How does a binder cover exposed hydrocarbon when negative charges lie right beside it? That is the problem posed by this site on the carrier domain-containing protein of Paenibacillus woosongensis. A helix presents isoleucines and a valine, with acidic side chains close by, and our binder, a nanobody, has to accommodate both. All the structures and binding outcomes here come from computation, and none from measurement.

The target: MDMRRIVLELIEKVLESQNSLNPDENLVDQGLDSIKTIQFIVQLEEKIGITIADDDLLMENFDRIEKIISLIDKNLVK

The starting nanobody: EVQLVESGGGLVQAGGSLRLSCAASGSISSIKRMGWYRQAPGKQRVVVASINSGGSTMYSNSVKGRFTISRDNAKNTVYLQMNSLKPEDTAVYYCWLVLGNGRFYWGQGTQVTVSS

Structure prediction before any mutation:
Amino acid sequence: MDMRRIVLELIEKVLESQNSLNPDENLVDQGLDSIKTIQFIVQLEEKIGITIADDDLLMENFDRIEKIISLIDKNLVK
Amino acid sequence: EVQLVESGGGLVQAGGSLRLSCAASGSISSIKRMGWYRQAPGKQRVVVASINSGGSTMYSNSVKGRFTISRDNAKNTVYLQMNSLKPEDTAVYYCWLVLGNGRFYWGQGTQVTVSS
């Protein structure tokens, strides 16, 4: 499963933007504010069927693609 | 449509406590996450706390350890217990919810003012 592609698609959906997302740059700088981050988290948990652990629910853990993917991998190990 | 009604705001001295409540009603299918954000004059909205249907919580660093979010799923109601309040917590606090499809709804807001 291409988790990176799923994450990118969900972020672009939440941003509701015609602009291409730059996956190597900070997502907050590209419009992913704290409200949109929450919308993303809800859709991610629904899409993948995971529940992100409380200790990992920090805004800074969702400001880069690589952090999000690492967090997903951590929560899939059960 | 979805409606959210906040209550419990007001004026409180620094170091004091305040409890906010928010009841959701309307065409609610499945609420995945509820929470609070705040906005001070001239500043961007910032999520301060949220809670999912299973009780998993999220807090901003600025309020962690001082604020506690809780939820009554039967009443579709969320609460924010705010302790050790500081003047920088002064803002309009908005209750919000997110449905499984990602739709976001928020209320009219309740003013919290913390005096020194």

Numbering runs sequentially along each chain, without an antibody numbering scheme. At the outset, the nanobody's framework and CDR3 cover the target's Ile35, Ile38, Gln39 and Val42, while Lys32 in CDR1 forms a salt bridge with the target's Glu46. Each step makes replacements in the parent, the best nanobody so far, and is judged against it.

## Step 1: Positions 52 and 100

We begin with Asn52Arg/Gly100Ser, which ranks better. In CDR2, Asn52 only grazes the target's Thr51, whereas the long, positive arginine forms salt bridges with the target's Glu45 and Asp54 and a hydrogen bond to its Ile52 backbone. In CDR3, Ser100 rests against the target's Glu46. Charge pairing is a plausible explanation, though either replacement could contribute. Both go forward.

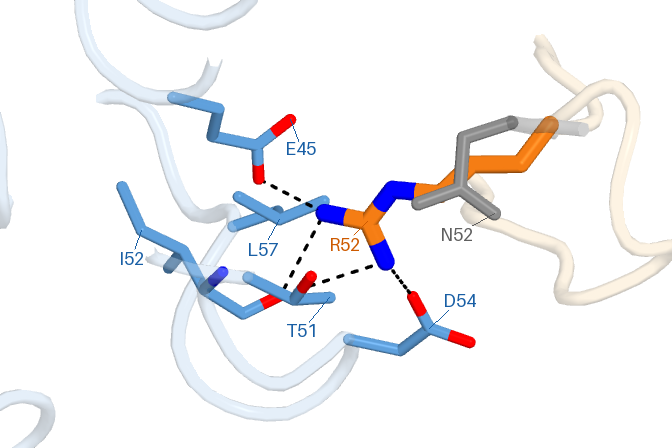
Asn52Arg near the target's Glu45, Ile52 and Asp54, with the old side chain gray, the new one orange and target residues blue. Dashes in these pictures mark polar contacts in a single prediction; only those that persist from model to model count as bonds in the text.

## Step 2: Position 102

Gly102Thr ranks worse, so the parent stays. This CDR3 glycine hydrogen-bonds through its backbone to the target's Gln39. The variant cannot be placed reliably, but a branched side chain may crowd the helix or strain the loop.

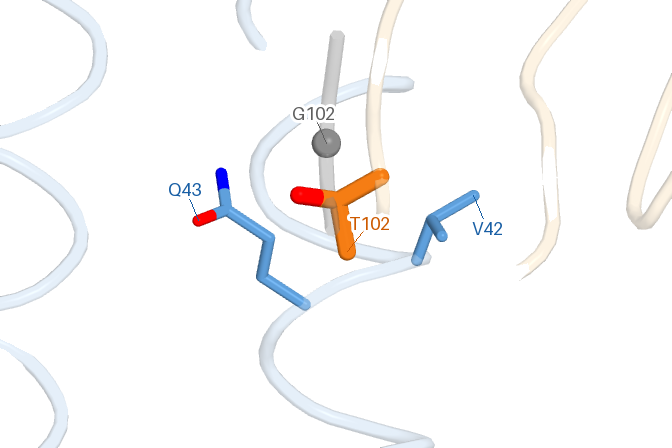
Gly102Thr laid onto the parent's pose, beside the target's Val42 and Gln43.

## Step 3: Positions 99, 100 and 104

With Leu99Gly/Ser100Asn/Phe104Ser, all in CDR3, the nanobody is far less likely to bind, by the model. No dependable pose emerges. The parent's Phe104 lies against the target's Ile35 and Gln39, and serine offers little to replace that ring, though the three effects cannot be separated.

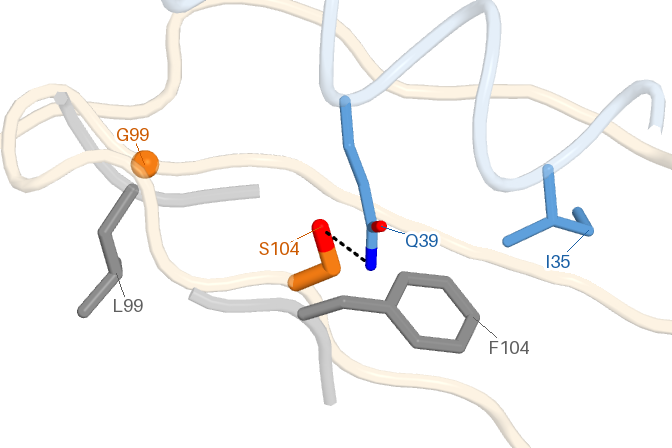
Phe104Ser and Leu99Gly, with the target's Ile35 and Gln39.

## Step 4: Positions 50 and 102

Ser50Arg/Gly102Ser ranks far worse, and its placement is uncertain. Ser50 in CDR2 sits at the edge of the target's Ile38, probably a poor home for a bulky charge. The variant also gives up Gly102, so either replacement could be responsible.

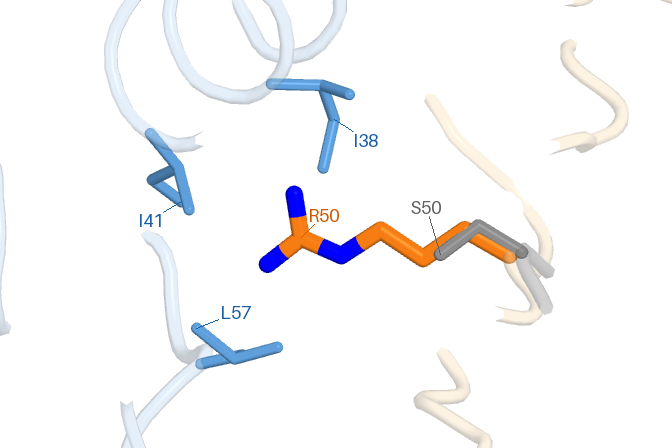
Ser50Arg laid onto the parent's pose, near the target's Ile38, Ile41 and Leu57.

## Step 5: Position 31

Ile31Val, in CDR1, ranks better and becomes the parent. Neither residue keeps contact with the target, so the contacts do not explain the gain.

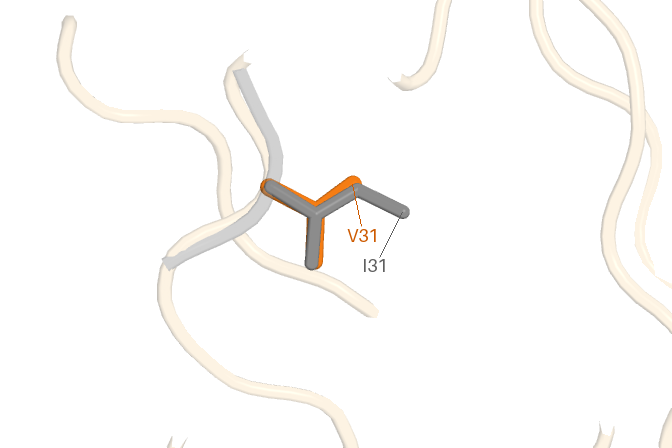
Ile31Val, with no target residue close enough to draw.

## Step 6: Positions 56, 58 and 99

Ser56Gly/Met58Ser/Leu99Lys is more likely to bind, by the model, and all three are kept. In CDR2, position 56 gives up its hydrogen bond to the target's Asp54, while the smaller Ser58 still touches the target's Leu57. Lys99 in CDR3 skims the target's Val42, as leucine did. Extra positive charge might suit this acidic target, but no new contact accounts for the result.

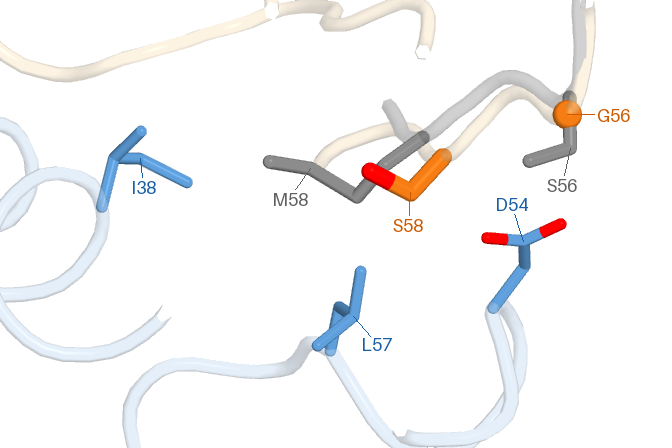
Met58Ser and Ser56Gly, with the target's Ile38, Asp54 and Leu57.

## Step 7: Position 57

Thr57Asn leaves the ranking about the same. This CDR2 position goes from brushing the target's Asp54 to making a backbone hydrogen bond with it. An added hydrogen bond need not pay, perhaps because water already satisfies those groups. We keep threonine.

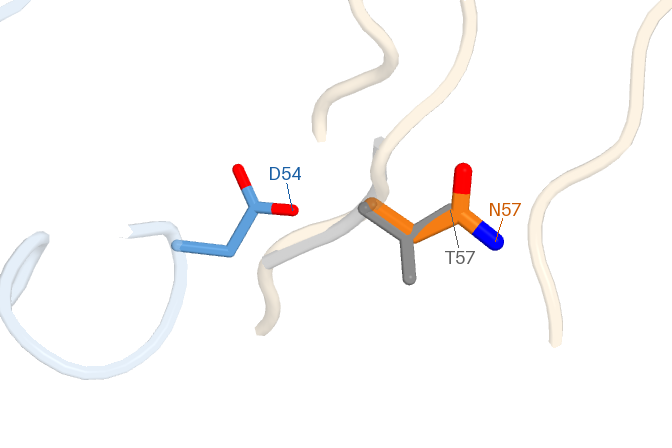
Thr57Asn beside the target's Asp54.

## Step 8: Positions 52, 99, 100 and 104

Next is Arg52Ile/Lys99Phe/Ser100Arg/Phe104Val, which ranks far worse. The nanobody adopts another pose, with positions 52, 99 and 100 out of contact. Position 104 leaves the target's Ile35 and Gln39 for its Ile38, Leu57 and Met59. Losing both the arginine's salt bridges and the aromatic ring may undo the original arrangement.

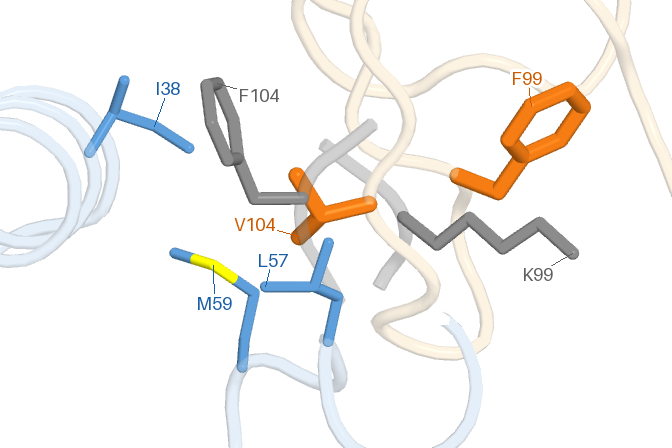
Phe104Val and Lys99Phe near the target's Ile38, Leu57 and Met59, with the parent laid onto the new pose.

## Step 9: Positions 56, 57, 96 and 100

By the model, Gly56Leu/Thr57Arg/Trp96Ile/Ser100Tyr is far less likely to bind. It has no trustworthy pose. The parent's Trp96 in CDR3 covers the target's Ile35 and Ile38, and the smaller isoleucine may leave a gap. Added bulk at the other three positions could matter too.

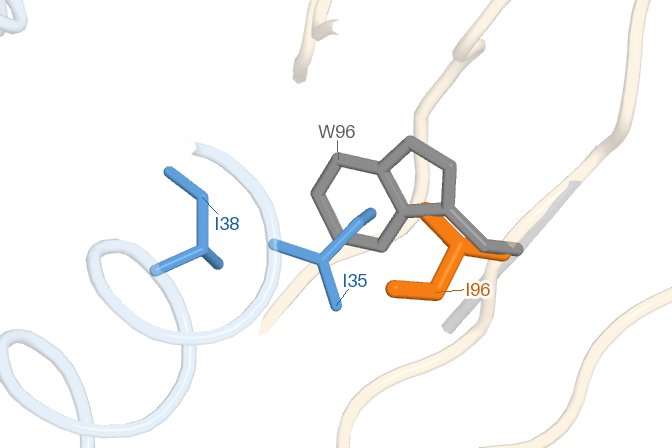
Trp96Ile laid onto the parent's pose, with the target's Ile35 and Ile38.

## Step 10: Positions 33 and 56

Arg33Thr/Gly56Ser ranks far worse. Arg33 in CDR1 leans on the target's Val42, which the short threonine hardly reaches. Ser56 regains its hydrogen bond to the target's Asp54 without rescuing the variant. Length at position 33 may matter, though it is not tested alone.

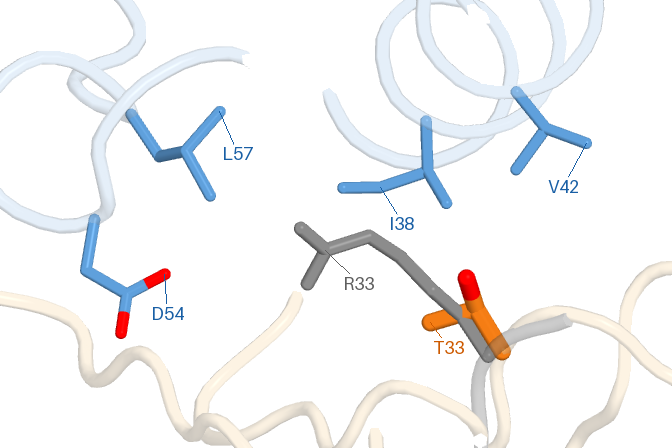
Arg33Thr, with the target's Ile38, Val42, Asp54 and Leu57.

## Step 11: Position 30

Ser30Asn makes no real difference to the ranking and is dropped. It exchanges small polar residues at a CDR1 position clear of the target.

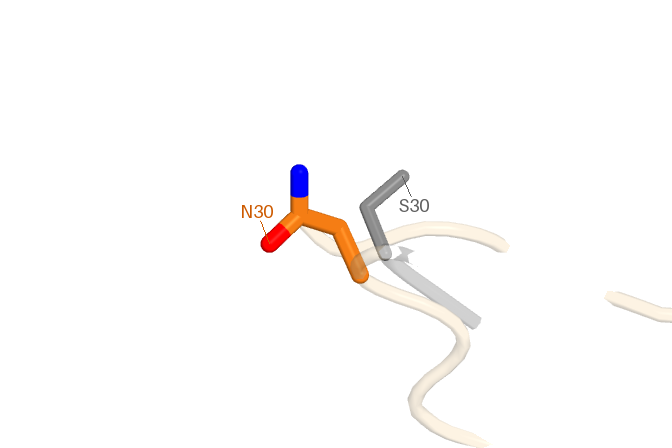
Ser30Asn, with no target residue within drawing range.

## Step 12: Positions 56, 99 and 100

For Gly56Ala/Lys99Arg/Ser100Leu, the ranking is far worse. The pose shifts and all three positions lose touch with the target, including the contact between Ser100 and the target's Glu46. Leucine is a poor partner for a carboxylate, but the cause remains open.

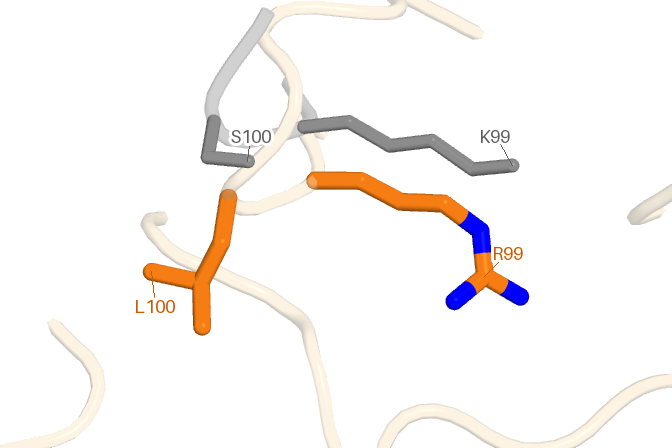
Ser100Leu and Lys99Arg, with the parent laid onto the new pose and no target residue near enough to draw.

## Step 13: Position 53

Ser53Thr ranks level with the parent, which stays. The extra methyl group in CDR2 finds no lasting contact with the target.

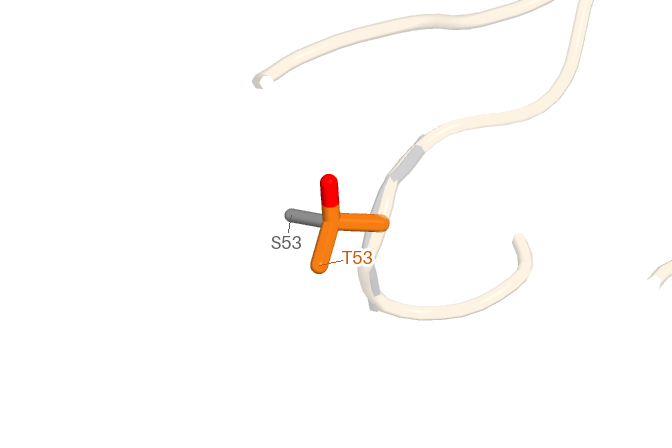
Ser53Thr, with no target residue close enough to show.

## Step 14: Positions 52, 56, 58 and 100

Arg52Asn/Gly56Ser/Ser58Met/Ser100Gly restores four starting residues and ranks worse. Met58 spreads across the target's Ile38, Ile41, Leu57, Leu58 and Met59, and Ser56 again bonds to its Asp54. But position 52 loses its salt bridges, as does the framework's Arg45 with the target's Asp33, and Trp96 slips off the target's Ile35. The wider hydrophobic contact apparently cannot make up the difference.

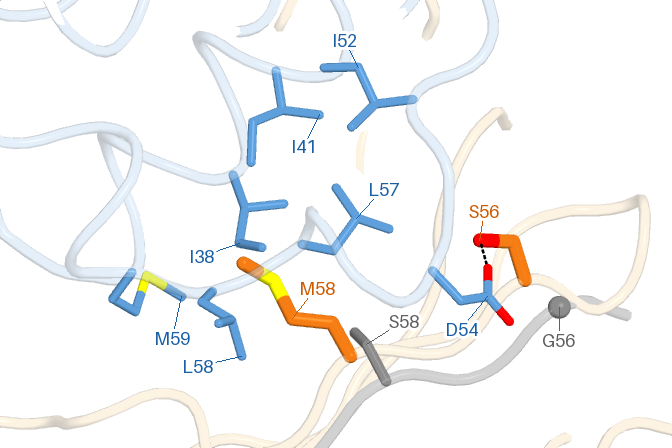
Ser58Met and Gly56Ser, with target residues including Ile38, Ile41, Asp54, Leu57 and Met59.

## Step 15: Positions 28, 33, 53 and 103

Ile28Leu/Arg33Met/Ser53Thr/Arg103Asp ranks better, giving us a new parent. Only position 33 touches the target: methionine, long and uncharged, keeps the contact with Val42 and adds Ile38. Elsewhere, the nanobody's Val98 also reaches Ile38 and its Ser58 bonds to the target's Leu57 backbone, while its Trp96 leaves Ile35. Better coverage of Ile38 may explain the gain, but methionine cannot take sole credit.

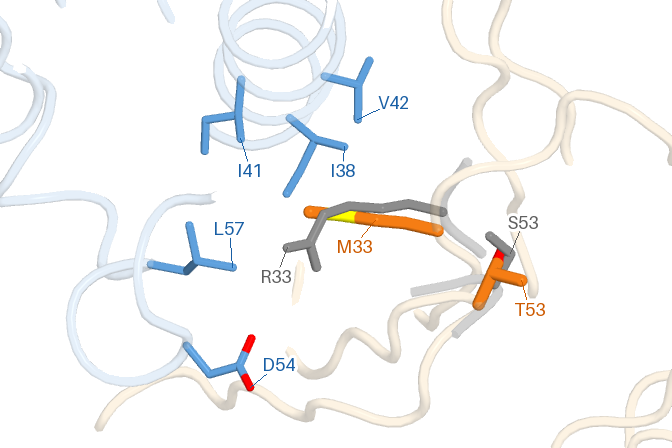
Arg33Met and Ser53Thr, with the target's Ile38, Ile41, Val42, Asp54 and Leu57.

## Step 16: Position 56

Gly56Tyr is less likely to bind, by the model, so glycine stays. The ring presses against the target's Asp54, which glycine only grazes. It may shield that carboxylate from water without offering a compensating charge.

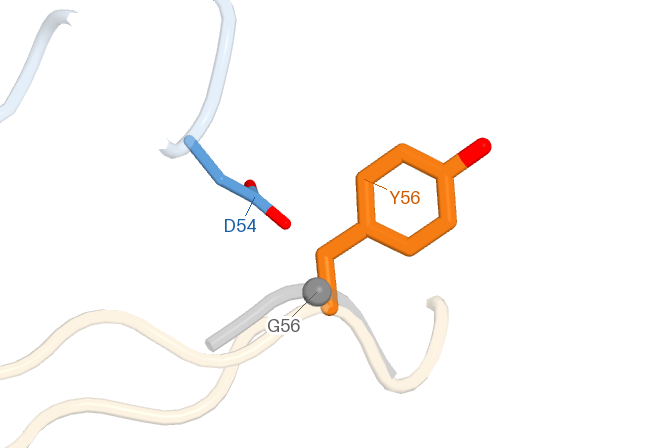
Gly56Tyr beside the target's Asp54.

## Step 17: Position 52

Arg52Asn on its own ranks far worse. The short, neutral asparagine loses the salt bridges to the target's Glu45 and Asp54 and the hydrogen bond to its Ile52 backbone. This isolates the arginine's value, which probably comes from charge and reach together.

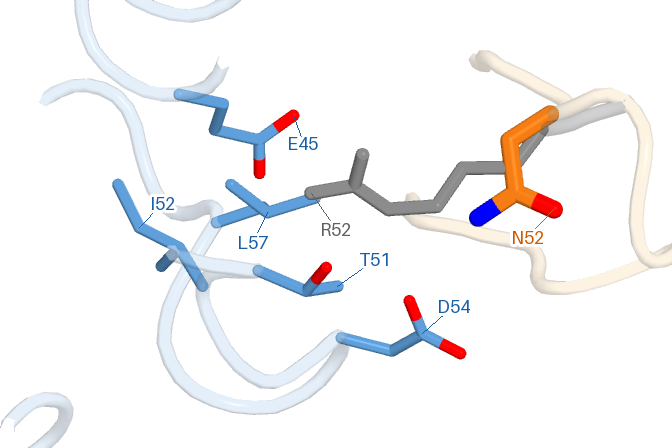
Arg52Asn, with the target's Glu45, Thr51, Ile52, Asp54 and Leu57.

## What this target asks for

The best design is the one from step 15, which also carries the replacements from steps 1, 5 and 6. It ranks far better than the start, and its interface is predicted with confidence.

Its sequence: EVQLVESGGGLVQAGGSLRLSCAASGSLSSVKMMGWYRQAPGKQRVVVASIRTGGGTSYSNSVKGRFTISRDNAKNTVYLQMNSLKPEDTAVYYCWLVKSNGDFYWGQGTQVTVSS

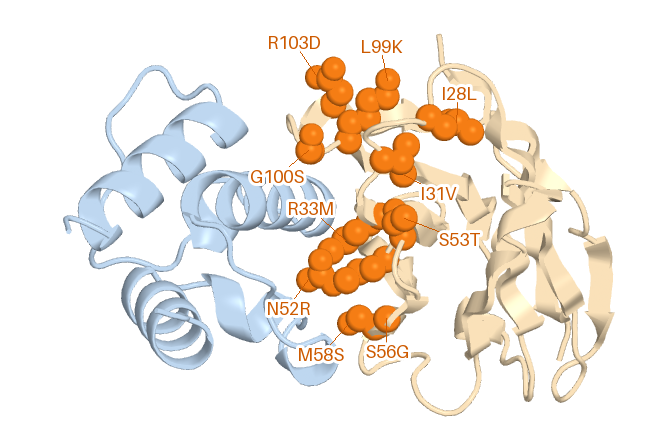
The final complex, with the target pale blue, the nanobody pale orange and side chains that differ from the start as orange spheres.

The predictions favor hydrophobic cover for the helix, with positive charges placed to meet the neighboring acids. The clearest case is the nanobody's Arg52, spanning the target's Glu45 and Asp54. Its Lys32 pairs with the target's Glu46, where the small, polar Ser100 also sits.

Over the target's Ile35, Ile38 and Val42, the favored design uses the nanobody's Met33, Trp96, Val98 and Phe104, supported by Tyr37, Arg45 and Val47 in the framework. Backbone hydrogen bonds run from its Val47 to the target's Ser34 and from its Gly102 to the target's Gln39, and its Ser58 meets the target's Leu57 backbone.

The predictions argue against giving up Arg52 or adding bulk in place of Gly56 or Gly102. More tentatively, since these replacements come only in groups, they discourage shrinking the side chains at nanobody positions 33, 96 and 104, or enlarging those at 50 and 100.